# Mutating an antibody Fv against an HxlR family regulator

The target was an HxlR family transcriptional regulator from Paenibacillaceae: MKEFDVSCIETISEVLQFLSGKWTFLVITELLKEPQRFNQLRRNLGNVNTKGLTDTLRNLEEHQMIRREVFPTVPVTVEYSITDKGKAFSDIFTEINRWKKEWDLKLVTH

The starting Fv, numbered sequentially along each chain, was: VH: QVQLQQSGAELMKPGASVKISCKSTGYTINDYIMEWIKQRPGHGLEWIGEIVPGYGIINYNEKFKGKATFTADTSSNTAYMQLSSLTFEDSAVYYCARVPLSGESNAMDYWGQGTSVTVSS VL: DIVMTQSPSSLSASLGGRVTITCKASQDIEKELGWYQHRPGKGPRLLIHYTSELAPGIPSRFSGGGSGRDYSFNISNLEPEDIATYYCLQGVSFFTFGGGTKLEIK

Predicted starting complex, target first:
Amino acid sequence: MKEFDVSCIETISEVLQFLSGKWTFLVITELLKEPQRFNQLRRNLGNVNTKGLTDTLRNLEEHQMIRREVFPTVPVTVEYSITDKGKAFSDIFTEINRWKKEWDLKLVTH
Amino acid sequence: QVQLQQSGAELMKPGASVKISCKSTGYTINDYIMEWIKQRPGHGLEWIGEIVPGYGIINYNEKFKGKATFTADTSSNTAYMQLSSLTFEDSAVYYCARVPLSGESNAMDYWGQGTSVTVSS
Amino acid sequence: DIVMTQSPSSLSASLGGRVTITCKASQDIEKELGWYQHRPGKGPRLLIHYTSELAPGIPSRFSGGGSGRDYSFNISNLEPEDIATYYCLQGVSFFTFGGGTKLEIK
Repeated sequence: MKEFDVSCIETISEVLQFLSGKWTFLVITELLKEPQRFNQLRRNLGNVNTKGLTDTLRNLEEHQMIRREVFPTVPVTVEYSITDKGKAFSDIFTEINRWKKEWDLKLVTH
Repeated sequence: QVQLQQSGAELMKPGASVKISCKSTGYTINDYIMEWIKQRPGHGLEWIGEIVPGYGIINYNEKFKGKATFTADTSSNTAYMQLSSLTFEDSAVYYCARVPLSGESNAMDYWGQGTSVTVSS
Repeated sequence: DIVMTQSPSSLSASLGGRVTITCKASQDIEKELGWYQHRPGKGPRLLIHYTSELAPGIPSRFSGGGSGRDYSFNISNLEPEDIATYYCLQGVSFFTFGGGTKLEIK
């Protein structure tokens, strides 16, 4: 396989762009644990404001990484869950972590 | 272009309930956070809470839980705040203000003109 | 709950002069701080967001700065329309207003 042709570069760049959000990775890791409501996520993420979290959830939903479900309760209940696409993406994070740890060991100065 | 138009002044008796409206034009309330703010005479501004109609999010300042109730009607592009069991401490000017969901930092970029509520016997 | 301590509570300054208002947060607010102007008979107006960024249409004689817990707001070349009460607002954990600063010009 040729390493990085134009099509490959464009594909990877698109993924890196949607991952650039401050809370994106942390929201994915929380929803890998279980489906959550907005205020559950907010508590689990610490100091995240409503705008920041809502923007992150909207971006992840647009990229089909998470699913937003609305239940007809009073008041309305909204729940977020990770999709199969989002679950599969967690393997990429694992590989990033493995690469980082390997190179940190290799670059230990003698 | 963007405007938040609030309902008119209310003169109320203790124990009654009042519903304040905030009608938005120039944008859809589904894509924004609507904040509610209180100002008593001689006091500063105080955050009551927020609603995000497009996401089913409602958060109250703990101080106002049980006092304030937020609703929204997306077909009329209008947010509402109801105040229950009115007391003299509820006499204030009440504001709605919006926060964009995307782009800029967490700031209230447009405000309503205010709704005066006076509670007297 | 994040407490915002705004100082001073009132100011008097001359036309063309300069004033400084400060806000101190009870914890790090990560520069999520805005400054608002409240003129009598009108709704509040956003002046500055994210510590130092001017809102659209706001003149550069308004400025802000700070980080962590300590934030400041300046008005230079004071004009008569600057008579107002000014508020800081943290937006990192819900919202908390400072106590306000009433500015008089004379």

Nothing was measured in the lab: every structure and outcome here is a computed prediction.

## The VH loops

The first mutant carried VH P100K in CDR-H3. The starting design had no reliable pose, so the proline's contacts were unknown. Predicted binding favored the starting design. The mutant could not be placed confidently either, leaving no contacts to explain the loss.

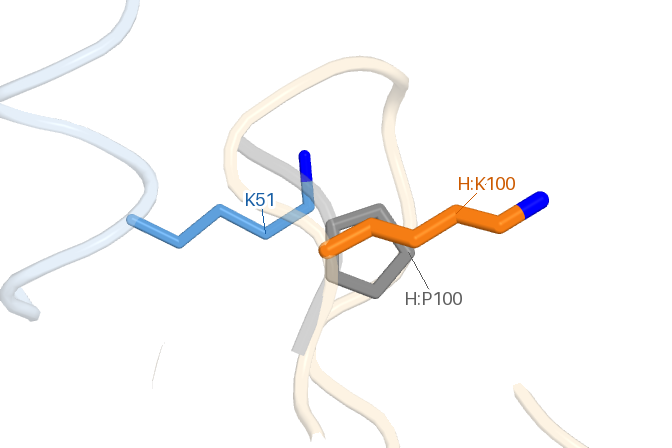
VH P100K near target K51, with the old side chain gray, the new one orange and target residues blue. In every panel, a dashed line is a polar contact in that particular model; some don't hold up in repeat predictions, and the text doesn't count them.

VH Y32D replaced a CDR-H1 tyrosine whose contacts were likewise unknown. It appeared to help predicted binding, and this mutant became the best design so far. D32 made no consistent contact with the target, so the benefit may have been indirect.

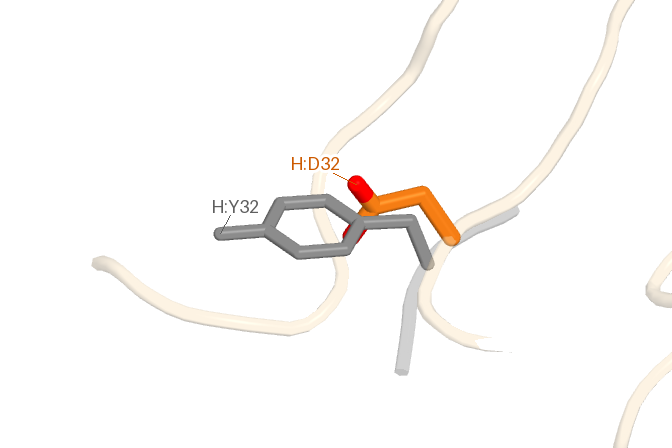
VH Y32D, with no target residue close enough to draw.

VH I57V and VH N106D came together. I57, in CDR-H2, had rested against target F38, and N106, in CDR-H3, against target N49 and K51. The mutant ranked far below the best design so far as a predicted binder. It had no dependable pose. A smaller hydrophobic side chain or a new charge could have been responsible, but the two were not separated.

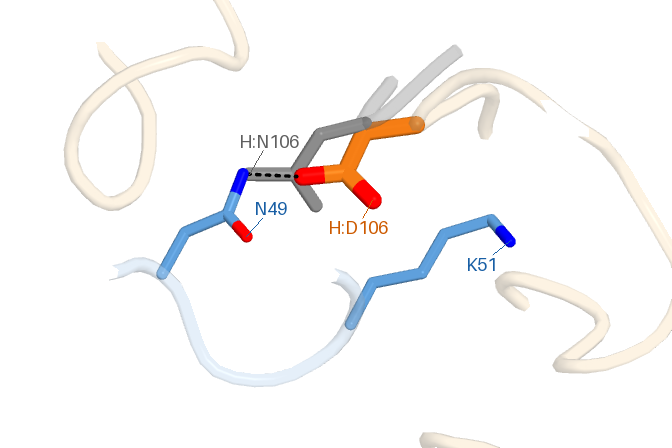
VH N106D beside target N49 and K51.

## CDR-L3 and CDR-H3

VL V92N changed a CDR-L3 valine that only grazed target N47, V48 and N49. Introducing it left the modelled grip about the same, and it was not kept. Asparagine brushed the same three residues, suggesting that polarity mattered little at so loose a contact.

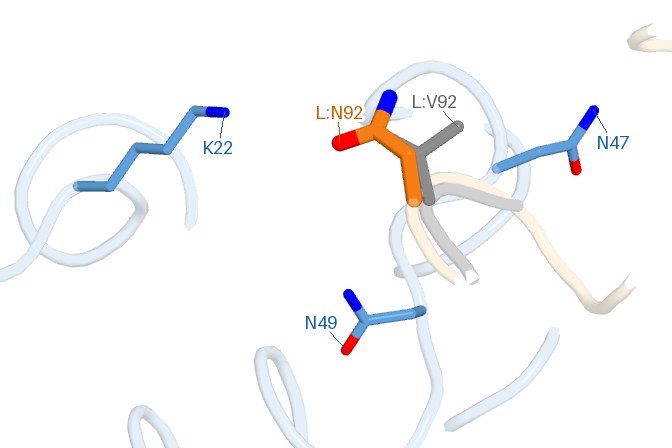
VL V92N with target K22, N47 and N49.

The next mutant paired VL V92T with VH V99F, at a CDR-H3 valine that had just reached target K51. Modelling suggested that the binder retained its affinity, and neither mutation was kept. T92 skimmed target N47 and N49, while F99 lay against K51. The pose shifted, however: VH I33 lost its packing with K51, VH E50 its packing with target T50, and VH P100 its backbone hydrogen bond to K51. Gains and losses may have cancelled.

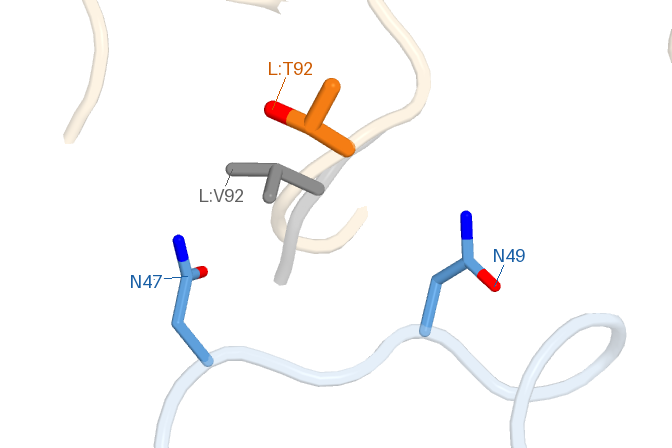
VL V92T with target N47 and N49.

VL V92A shortened the same lightly engaged valine. In predicted binding it tied with the best design so far, which stayed in place. Alanine kept the faint contacts with target N47, V48 and N49, so valine's extra methyl groups probably contributed little.

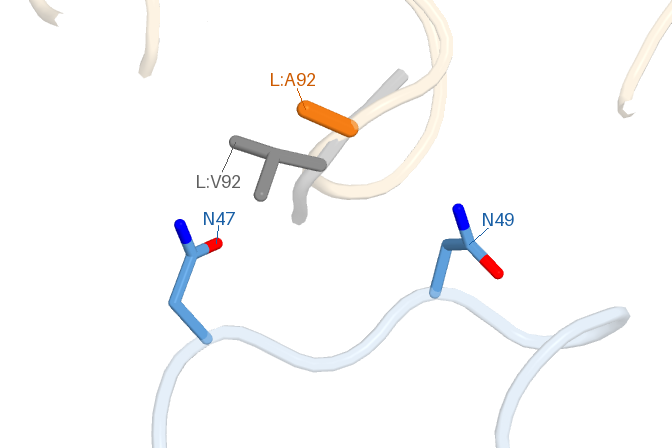
VL V92A with target N47 and N49.

VH L101D altered a CDR-H3 leucine that sat against target K51 and T54 and hydrogen-bonded to K51 through its backbone. The mutation seemed to hurt predicted binding. No trustworthy pose remained. Aspartate might look like a natural partner for lysine, but leucine's nonpolar bulk probably better suited the lysine's hydrocarbon stem and the threonine's methyl group.

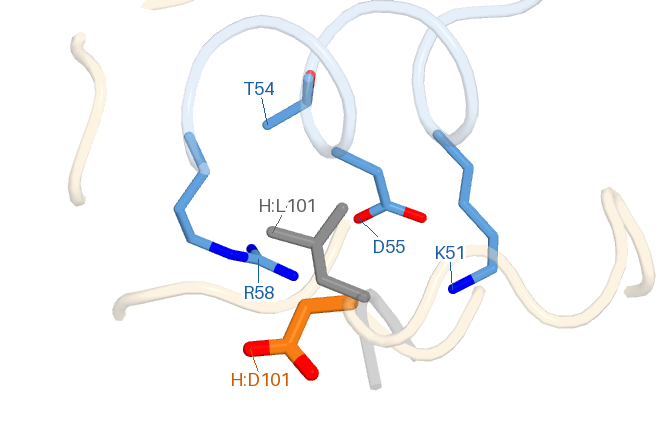
VH L101D laid onto the earlier design's pose, with target K51, T54, D55 and R58.

VH A107V and VL G91S each enlarged a small residue. A107 had no lasting target contact, whereas the G91 backbone hydrogen-bonded to target N49. With both, the Fv was expected to bind less well than the best design so far. Its placement became uncertain. Either side chain might have crowded the CDR3 loops.

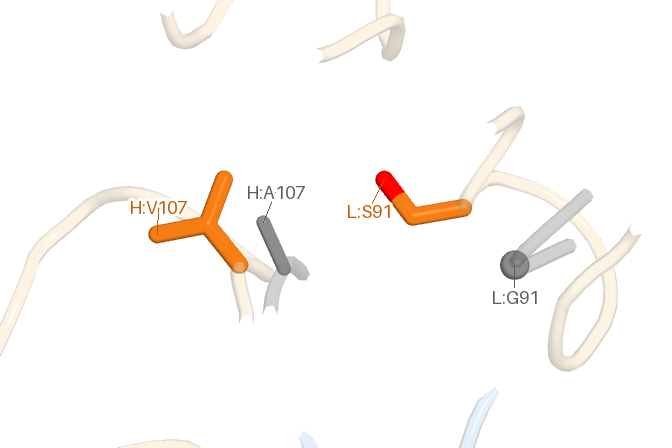
VL G91S and VH A107V, with no target residue close enough to draw.

VH V99Y put an aromatic ring in place of the valine at the edge of target K51. The computed grip was essentially unchanged, and valine stayed. Y99 pressed against K51, and the VH I58 backbone gained a hydrogen bond to target N39. As in the F99 mutant, though, VH I33 and P100 lost their contacts with K51. A ring here apparently displaced the lysine's other partners.

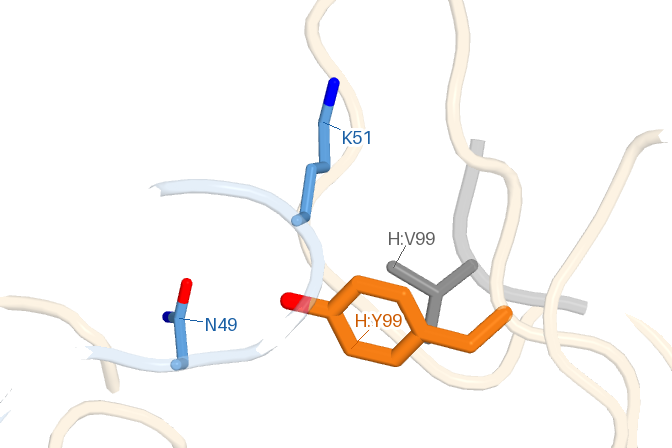
VH V99Y with target N49 and K51.

## CDR-H2 and the target's strands

VH G56L added a side chain where glycine had made only glancing contact with target V76 and V78. Modelling suggested a large gain in affinity, and this mutant, still carrying VH Y32D, became the best design so far. Leucine settled against target V70 and V78, and the backbone hydrogen bond to target R68 passed from VH G54 to VH Y55. The likely reason for the gain was that leucine covered a hydrophobic strand surface that glycine had left exposed.

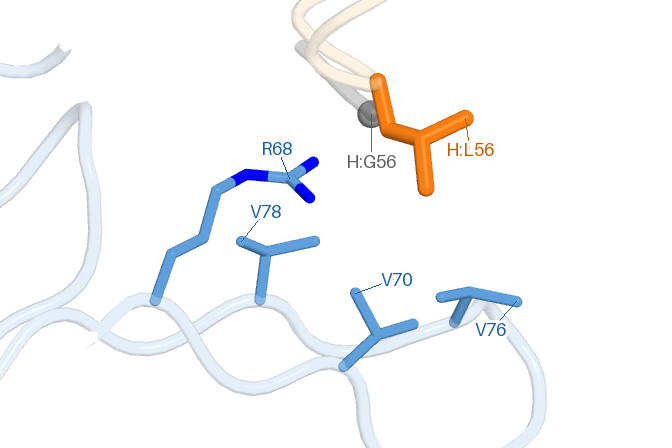
VH G56L with target R68, V70, V76 and V78.

## The loops around the target's N47 to K51 stretch

VH I33M was combined with VL V92P. I33, in CDR-H1, had leaned on target T50 and K51, and V92 by now lay against target N47. In predicted binding, the advantage went to the best design so far. M33 kept both partners, and P92 formed a backbone-to-backbone hydrogen bond with target N49. These contacts did not explain the decline.

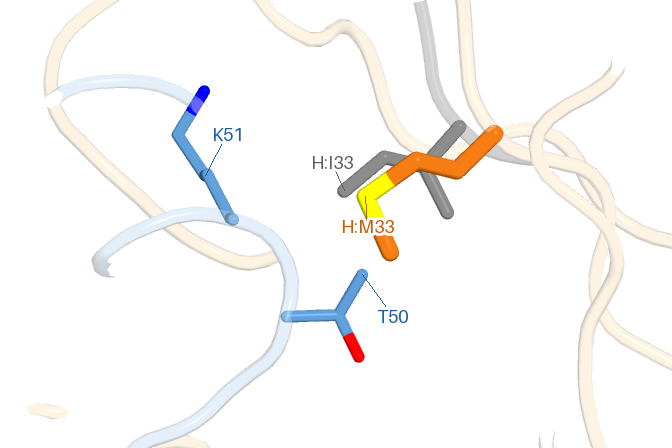
VH I33M with target T50 and K51.

VL V92Y replaced the valine next to target N47 with a much larger residue. It looked neutral for predicted binding and was not adopted. Y92 also bonded backbone to backbone with target N49, but VH P100 and S102 lost their backbone hydrogen bonds to K51, perhaps offsetting the gain.

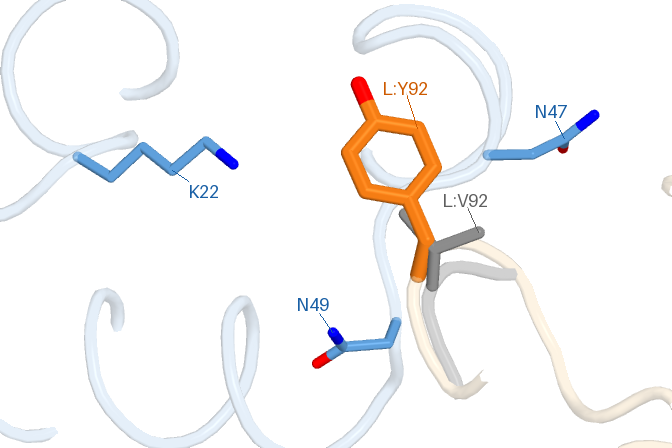
VL V92Y with target K22, N47 and N49.

VL V92Y was then paired with VL F94V, at a CDR-L3 phenylalanine that had rested on target R42. This mutant ranked above the best design so far in predicted binding, and both mutations were carried forward. The Y92 backbone bonded to target N49, while V94 only brushed R42 and N47. VH N59 switched its hydrogen bond from target T50 to R42. New bonds also joined the VH I58 backbone to target N39, and VL S93 to the backbone of target N47.

Since V92Y alone had tied, F94V appeared to matter, either by itself or together with the tyrosine. Removing the phenyl ring may have freed R42 for a polar partner.

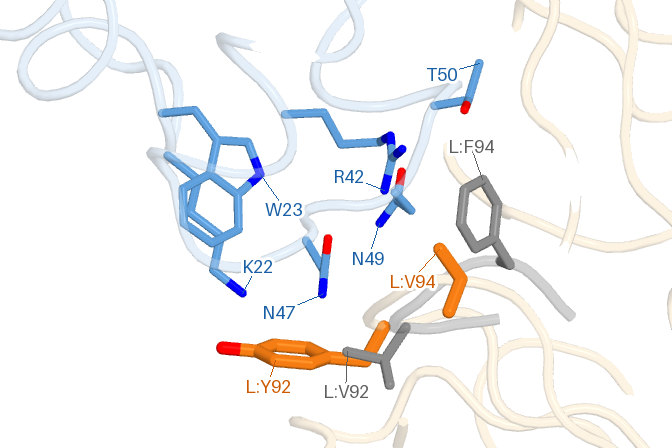
VL V92Y and F94V with target K22, W23, R42, N47, N49 and T50.

VH N106G removed a side chain that lay along target K51. The change loosened the modelled grip. Glycine hardly reached K51, and VH N59 traded its bond to target R42 for bonds to N39 and T50. Lost packing and a more flexible CDR-H3 were both plausible causes.

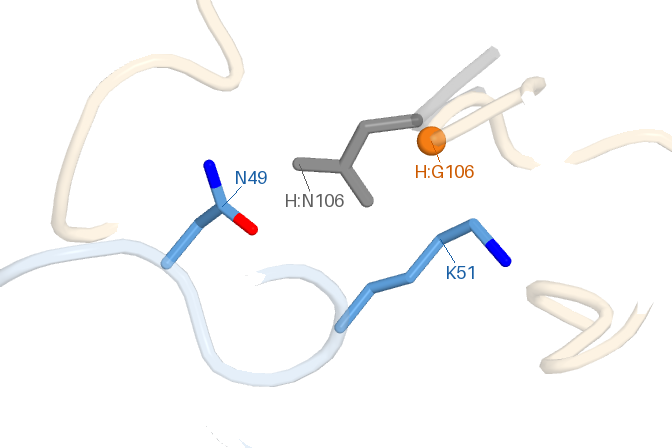
VH N106G with target N49 and K51.

VH I57N and VL S93K changed the isoleucine on target F38 and the serine bonded to the backbone of target N47. Modelling suggested a large loss of affinity. N57 still touched F38. K93 bonded to the backbone of target G46 and lay against G46 and N47, while VH N59 gained packing with R42. A polar amide probably suited the F38 ring poorly, but the lysine could also have been responsible.

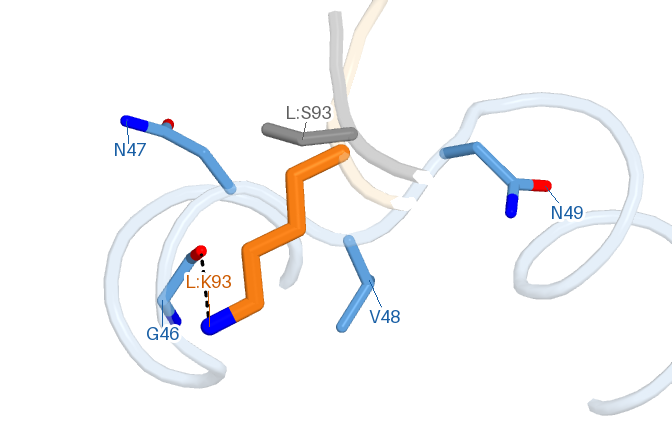
VL S93K with target G46, N47, V48 and N49.

## The whole interface

The best design overall carried VH Y32D, VH G56L, VL V92Y and VL F94V: VH: QVQLQQSGAELMKPGASVKISCKSTGYTINDDIMEWIKQRPGHGLEWIGEIVPGYLIINYNEKFKGKATFTADTSSNTAYMQLSSLTFEDSAVYYCARVPLSGESNAMDYWGQGTSVTVSS VL: DIVMTQSPSSLSASLGGRVTITCKASQDIEKELGWYQHRPGKGPRLLIHYTSELAPGIPSRFSGGGSGRDYSFNISNLEPEDIATYYCLQGYSVFTFGGGTKLEIK

It was predicted to bind far better than the starting design, with moderate confidence in its interface.

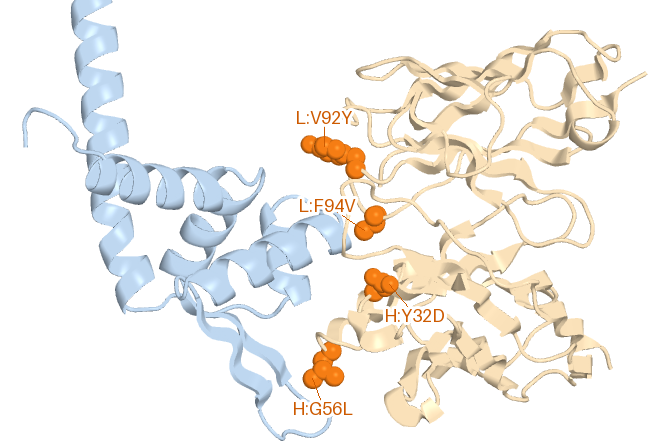
The final complex, with the target pale blue, the binder pale orange and the side chains that differ from the start as orange spheres.

The predictions favored hydrophobic side chains in CDR-H2, above all leucine at VH 56 against target V78. Isoleucine at VH 57 covered target F38, and both mutants that replaced it fared far worse, though each carried a second mutation.

Target K51 was a hub, held by the backbone of VH 100 to 103 and flanked by VH I33, L101 and N106. The predictions favored keeping P100, L101 and N106 over lysine, aspartate and glycine respectively, and aromatic rings at VH 99 brought no net benefit. Away from direct contact, they preferred aspartate to tyrosine at VH 32.

Polar contacts completed the modelled interface: VH E50 with target T50, VH N59 with target R42, VL S93 with the target N47 backbone, and a salt bridge from VL E30 to target K22. VL G91 and Y92 held target N49 through their backbones. VL 92 tolerated varied side chains, and its tyrosine was favored only alongside the smaller valine at VL 94.